# Designing a minibinder against an acyltransferase catalytic domain

Our target was a 2-oxoacid dehydrogenase acyltransferase catalytic domain-containing protein from Actinomycetes: MTEMAMQRHPSQLTPTQKVIARRMTEAQAVPIFTATRDVDVTRLVRQRAQVKAAGDRPASLNDVLVACVARALREHPRVNGSYDPAGFVLNDEVNVGVAVAAGDRLLVPVVKAADRLPLEEIGRETARLAEAVRTGAVAAADLSGATFTISNLGMLGVDSFTAMINVPQAAILAVGRVRRVATFEDGTVGVAHVMSLTITADHRIVYGADAARFLASVDDELQATTLAPRS

We began with this 78-residue minibinder: SADIYRVKLSEKELEQFLKMLAAYLRDPKEGERAEGKFKLENDDEEKLEAAKKILREMVKIFRGEDDDDEELADLYRN

This is the structural model for those sequences.
Amino acid sequence: MTEMAMQRHPSQLTPTQKVIARRMTEAQAVPIFTATRDVDVTRLVRQRAQVKAAGDRPASLNDVLVACVARALREHPRVNGSYDPAGFVLNDEVNVGVAVAAGDRLLVPVVKAADRLPLEEIGRETARLAEAVRTGAVAAADLSGATFTISNLGMLGVDSFTAMINVPQAAILAVGRVRRVATFEDGTVGVAHVMSLTITADHRIVYGADAARFLASVDDELQATTLAPRS
Amino acid sequence: SADIYRVKLSEKELEQFLKMLAAYLRDPKEGERAEGKFKLENDDEEKLEAAKKILREMVKIFRGEDDDDEELADLYRN
Repeated sequence: MTEMAMQRHPSQLTPTQKVIARRMTEAQAVPIFTATRDVDVTRLVRQRAQVKAAGDRPASLNDVLVACVARALREHPRVNGSYDPAGFVLNDEVNVGVAVAAGDRLLVPVVKAADRLPLEEIGRETARLAEAVRTGAVAAADLSGATFTISNLGMLGVDSFTAMINVPQAAILAVGRVRRVATFEDGTVGVAHVMSLTITADHRIVYGADAARFLASVDDELQATTLAPRS
Repeated sequence: SADIYRVKLSEKELEQFLKMLAAYLRDPKEGERAEGKFKLENDDEEKLEAAKKILREMVKIFRGEDDDDEELADLYRN
């Protein structure tokens, strides 16, 4: 009696795939929770359109998010920190990693001291980092030192998602697509633009109220941002 | 410089707007007929075109129709 077995020959993991798998397994050990805030970006979308109509190049929503998150992190040191059994690590710097897929690699180029940079300078840094990643010329220094990470899948049409923490960072922000919503207010009909911000946080250092307050601070920074044509 | 994303409607205009929206969601031909009859109390052509644009966007929203990929990607470009 002969048994006919279906043979399966799994492809060997590349070195890059092995590193990603190990880091995601490490992240699974962190006791996480998630919270989502929907933020109204209608004014920013309109301002971007006005800047473009004037013949200028507006800041991307991703650059605005980096700036707003960086400023919010100054007011939320635990969200900008990491857990250690000997005591919370609270970073003095605010270095925002921006997760990027490049082929089968996941890279997190870092905007250093992002809380101290004007929006225009953040835009120059993100453009420099994106080009370096695209050409394979990213420096090791550009991939280190992040205190917090933003992962944005909005350009791929994802409404919302939960991201895996970049260990040992205390939290990560997942950004969904900008979507249109119908509005009906006091006889005014309209269309608003909304996007979902989802934080994944290490509950050992960032508690539920802390996460909620951080998301509200990011929203406040977004509402305080103005984009205008250059004269 | 008109705000094409929001239009203030009178009570009667809002009633007509909501009927048009409901008609479009039942049958696009009903919606087109109702839209052809839609009139503002003032003869404000710019406001009328804005209201119709908002209506068409709302129909897409309630049907679950996504923006095209290029419009979405543009929000993330410098």

The site had two parts. A target hairpin, running roughly from R179 to H193, lay against the binder's first strand and its first and third helices. Beside it, a patch including target V45, L61, M155 and V178 met the binder's fourth helix and tail.

Every structure here, and every gain, loss or tie, was computed rather than measured. Each variant was built on the best design so far, the working design, and compared with it.

## The first helix against the hairpin

Let's begin with L21H, at a leucine that only grazed target F184. The short version: likely worse binding. The histidine made no steady contact, and binder F62 lost its packing on target A182. A polar ring probably suited this hydrophobic corner poorly.

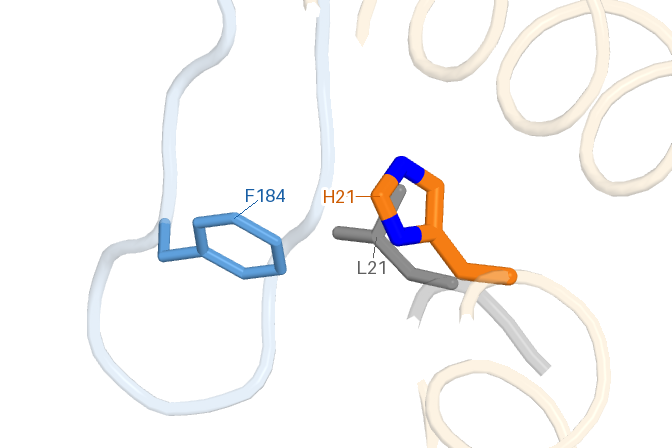
L21H beside target F184, with the old side chain gray, the new one orange and target residues blue. Dashes in these pictures mark polar contacts in a single prediction; the text follows the consensus of the predictions, so the two can differ.

Next, F17I replaced a ring that rested on target V189. The thing to know about it is that it weakened the predicted interaction. Isoleucine lost that contact, and binder M58 came away from target V189 and G190. The shorter, branched side chain may have left the cluster underfilled.

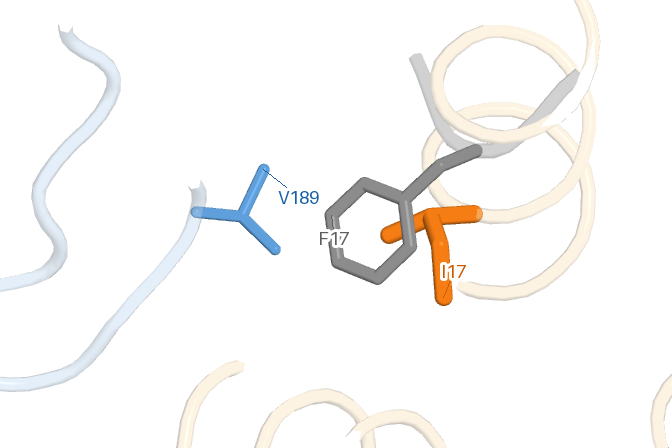
F17I with target V189.

## The charged rim and the tail

E57D shortened a glutamate that formed a salt bridge with target R180. On the target, this was a probable wash. Aspartate still touched the arginine, but its salt bridge was gone. Binder D66 gained one as D67 lost one, so the nearby acids seemed able to trade places.

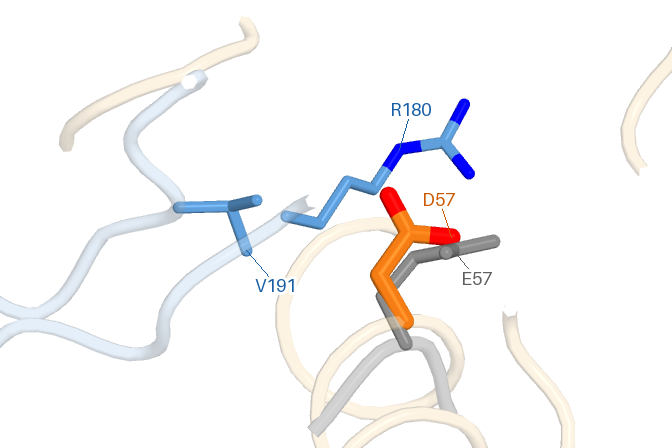
E57D with target R180 and V191.

In E71D+R77F, the glutamate had also paired with target R180, and the arginine had made a backbone hydrogen bond to target R48. Introduced into the working design, the pair produced no net change in predicted binding. D71 lost steady contact while F77 settled on target M155, perhaps offsetting the loss.

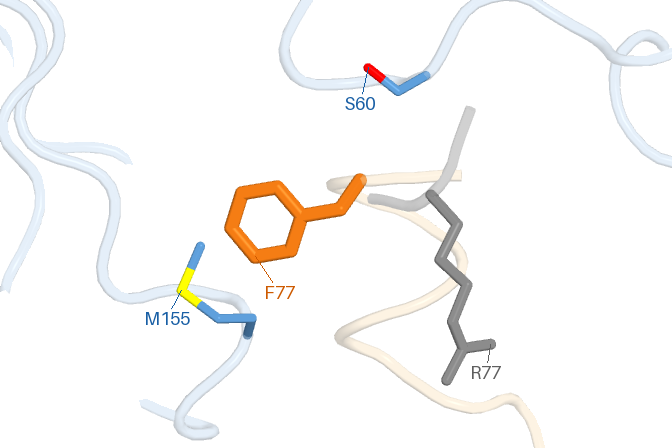
R77F with target S60 and M155.

E57W+N78L changed the glutamate bridging to target R180 and an asparagine hydrogen-bonded to target S60 and D63. Modelled engagement was comparable to the working design's. W57 lay against target R180, V191 and H193, and L78 against target N62, V98, V100 and A130. The added packing may only have repaid the lost polar bonds.

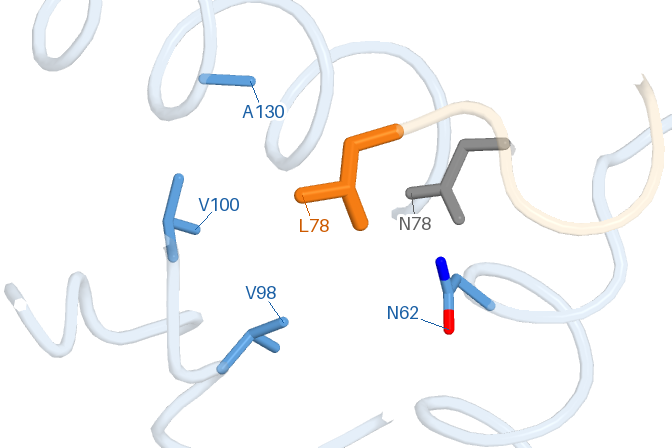
N78L with target N62, V98, V100 and A130, the old binder laid onto the new pose.

## The hairpin face and its flanks

F62M replaced a ring that leaned on target A182. In short, binding was likely unchanged. Methionine reached target F184 instead, apparently exchanging one hydrophobic contact for another.

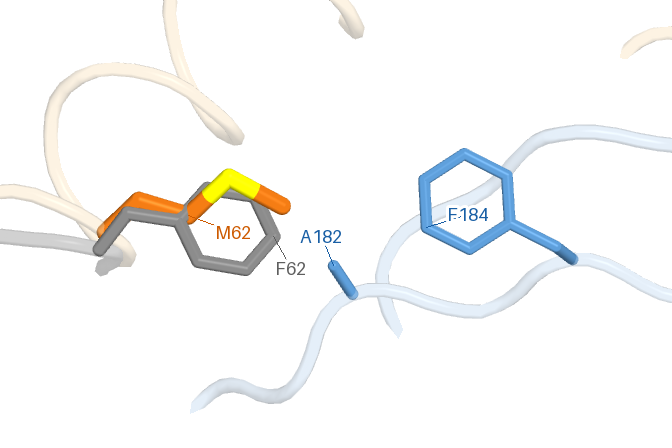
F62M with target A182 and F184.

Now take M58K, at a methionine nestled among target A182, F184, V189 and G190. This substitution greatly weakened the predicted interaction. No reliable bound arrangement emerged, so we had no new contacts to read. Burying a positive charge against that nonpolar face was plausibly too costly.

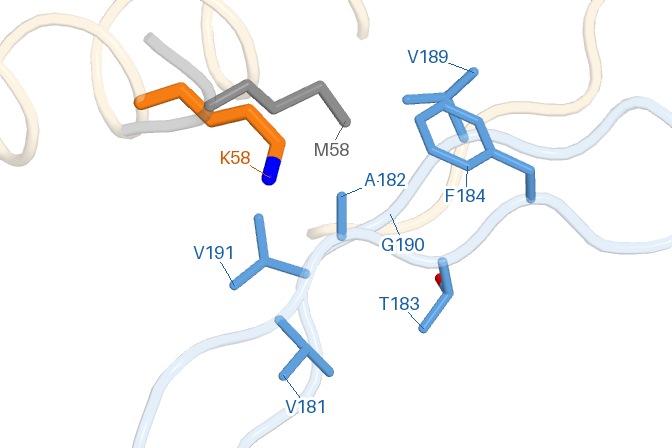
M58K with target V181, A182, T183, F184, V189, G190 and V191.

F62L+D74R altered the ring on target A182 and an aspartate that paired with target K52 and hydrogen-bonded through its backbone to target R48. The predicted effect was a wash. L62 made no steady contact, and R74 only brushed R48. Fresh packing by binder L72 and A73, on target V178 and M155 respectively, may have compensated.

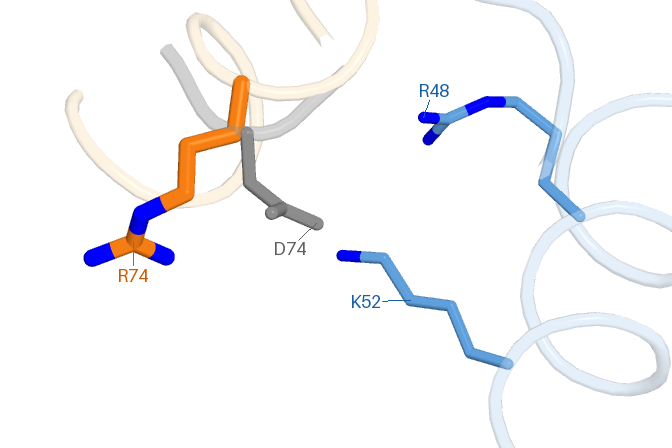
D74R with target R48 and K52.

I4D+M58Q changed an isoleucine with no steady target contact and the methionine on target A182, F184, V189 and G190. Together they produced a gain in predicted binding, and this became the working design.

Q58 kept the packing on A182 and F184 and added hydrogen bonds to the backbone of target T183 and G190. D4 just grazed target R46, while binder L21 now packed against target F184. A neutral amide satisfying the hairpin's backbone is an attractive explanation, but neither substitution was tested alone.

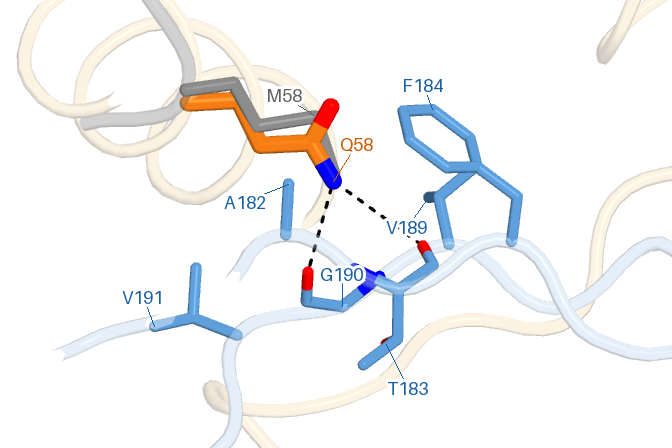
M58Q with target A182, T183, F184, V189, G190 and V191.

On that new background came F62Y+L75K. The phenylalanine had touched target A182 and F184. The leucine had touched target V45, R48 and V178, with a backbone hydrogen bond to target L61. Computed engagement stayed about level. Y62 retained only A182, while K75 kept the backbone bond and lay along V45, L61 and V178. Lysine's hydrocarbon stem could presumably stand in for leucine here.

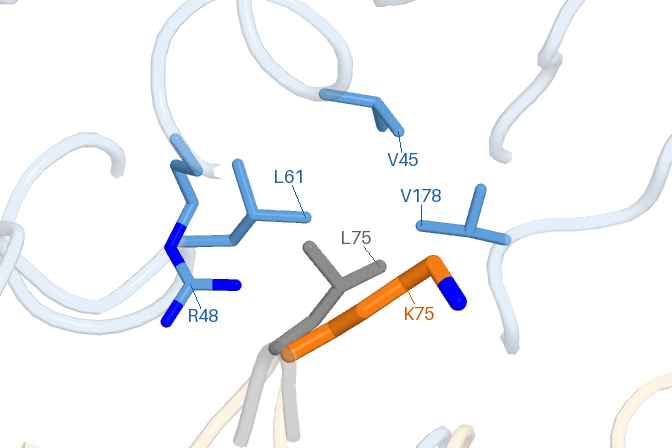
L75K with target V45, R48, L61 and V178.

D3E+A51V involved an aspartate paired with target R46 and an alanine without steady target contact. The upshot was likely no change in binding. Neither new side chain engaged the target steadily, but binder D4 took up the salt bridge to R46, which may have covered the loss.

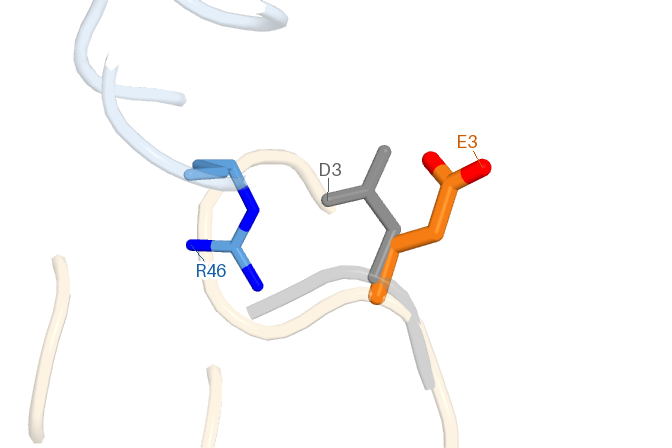
D3E with target R46.

In R6V+D74N, the arginine had rested on target T188, and the aspartate had salt bridges to target R48 and K52. This variant left the predicted interaction essentially alone. Valine still packed on T188, whereas N74 merely skimmed R48. Neither original charge appeared essential.

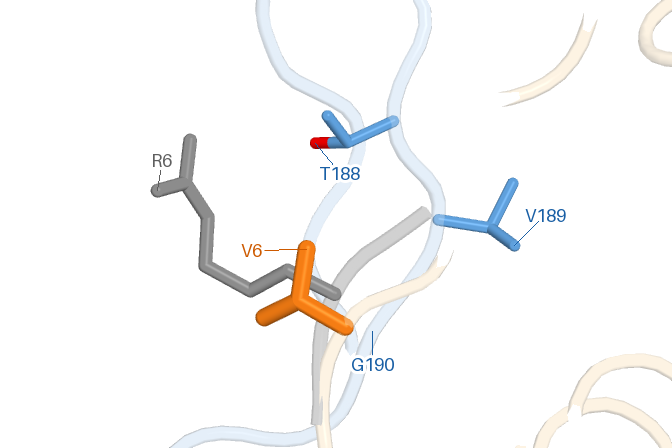
R6V with target T188, V189 and G190.

## From the hairpin to the neighboring patch

D69N+N78L removed an aspartate's charge beside its partner, target R180, and replaced an asparagine whose backbone bonded to target R57. This was a probable draw. N69 lost contact, and L78 packed on target N62 and V98. Binder D67 picked up a salt bridge to R180, again suggesting interchangeable acids.

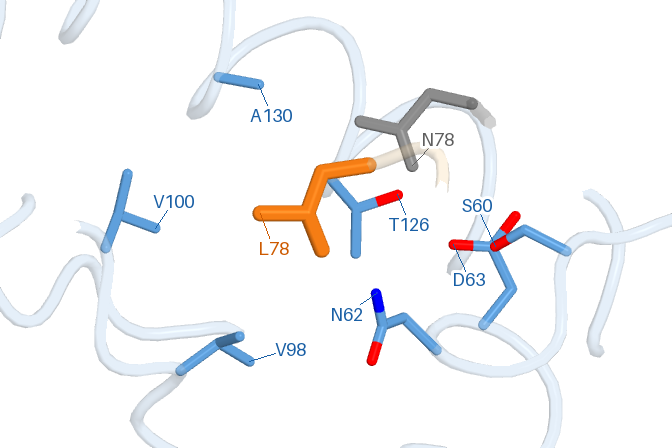
N78L with target S60, N62, D63, V98, V100, T126 and A130.

F17Y+I54K changed the ring on target V189 and an isoleucine covering target V189 and G190. Introduced into the working design, they produced a loss in predicted binding. Tyrosine kept its contact, but lysine only grazed target V189, G190 and V191. Lost hydrophobic packing at binder position 54 seemed the likelier cause, though the new hydroxyl could have contributed.

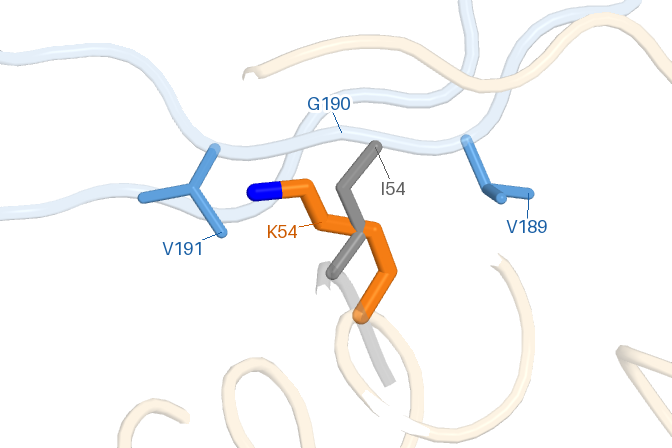
I54K with target V189, G190 and V191.

Q58K+N78R replaced the glutamine bonded to the backbone of target T183 and G190, along with the asparagine bonded to target R57. Modelled engagement fell far below the working design's.

Yet K58 kept those hydrogen bonds and packed on target A182, F184, V189 and G190, while R78 added a salt bridge to target D63 and a hydrogen bond to target T126. Binder L21 lost its packing on F184, but the contacts hardly explained so large a drop. Given the earlier M58K result, a buried charge was the natural suspect, although N78R was never tested separately.

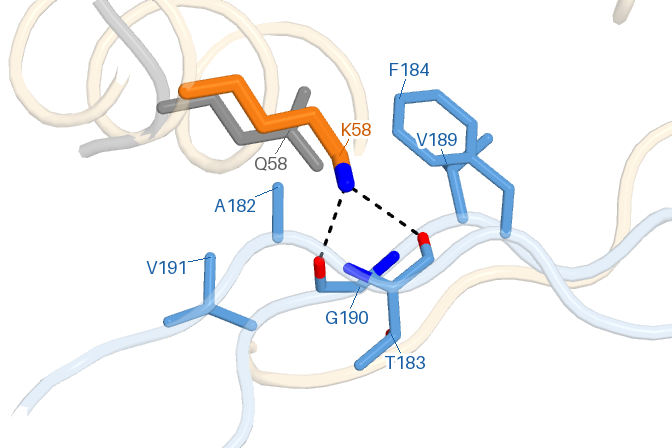
Q58K with target A182, T183, F184, V189, G190 and V191.

Y76F removed the hydroxyl from a tyrosine that touched target G154 and M155 and hydrogen-bonded to the backbone of target V178. The short version: likely better binding, and it became the working design.

Phenylalanine kept G154 and M155 and also packed against target L61, N152, V175, V178 and M195. Without the hydroxyl, the ring apparently sat more fully in a largely hydrophobic pocket. That seemed to outweigh the lost hydrogen bond and the salt bridges given up by binder D69 and D74.

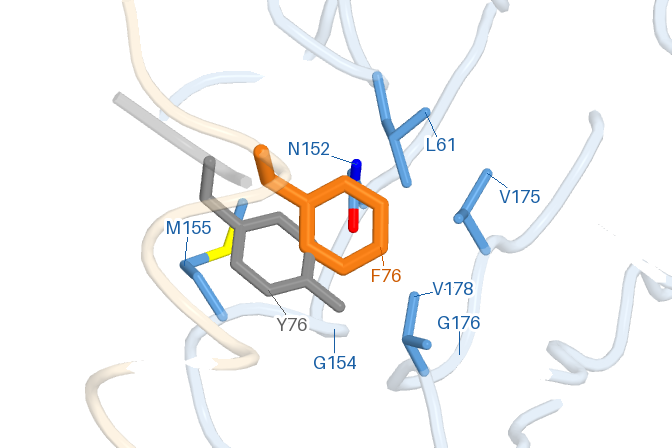
Y76F with target L61, N152, G154, M155, V175, G176 and V178.

## What this target asks of a binder

The best design overall carried I4D+M58Q+Y76F. It was predicted to bind better than the start, with a confidently modelled interface: SADDYRVKLSEKELEQFLKMLAAYLRDPKEGERAEGKFKLENDDEEKLEAAKKILREQVKIFRGEDDDDEELADLFRN

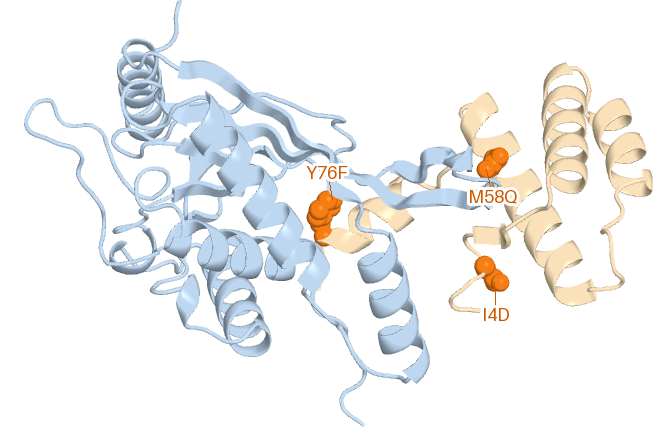
The final complex, with the target pale blue, the binder pale orange and side chains that differ from the start as orange spheres.

The predictions favored a binder that gripped both parts of the site. Along the hairpin, binder Y5, V7 and L9 made backbone hydrogen bonds to target V191, V189 and G187, although those binder positions were never varied. Around target F184 and V189, the preference was for hydrophobic side chains: phenylalanine at binder position 17, leucine at 21 and probably isoleucine at 54. Position 58 did best with a neutral glutamine that could both pack and reach the target's backbone, though it arrived together with D4.

In the neighboring pocket, the predictions favored phenylalanine over tyrosine at binder position 76. Binder positions 57, 62, 74 and 75 tolerated varied side chains, and individual salt bridges around the rim appeared replaceable.

Above all, the predictions argued against lysine at binder position 58. They also discouraged shrinking the ring at 17 or putting polar side chains at 21 and probably 54, where the target offered a mostly nonpolar surface.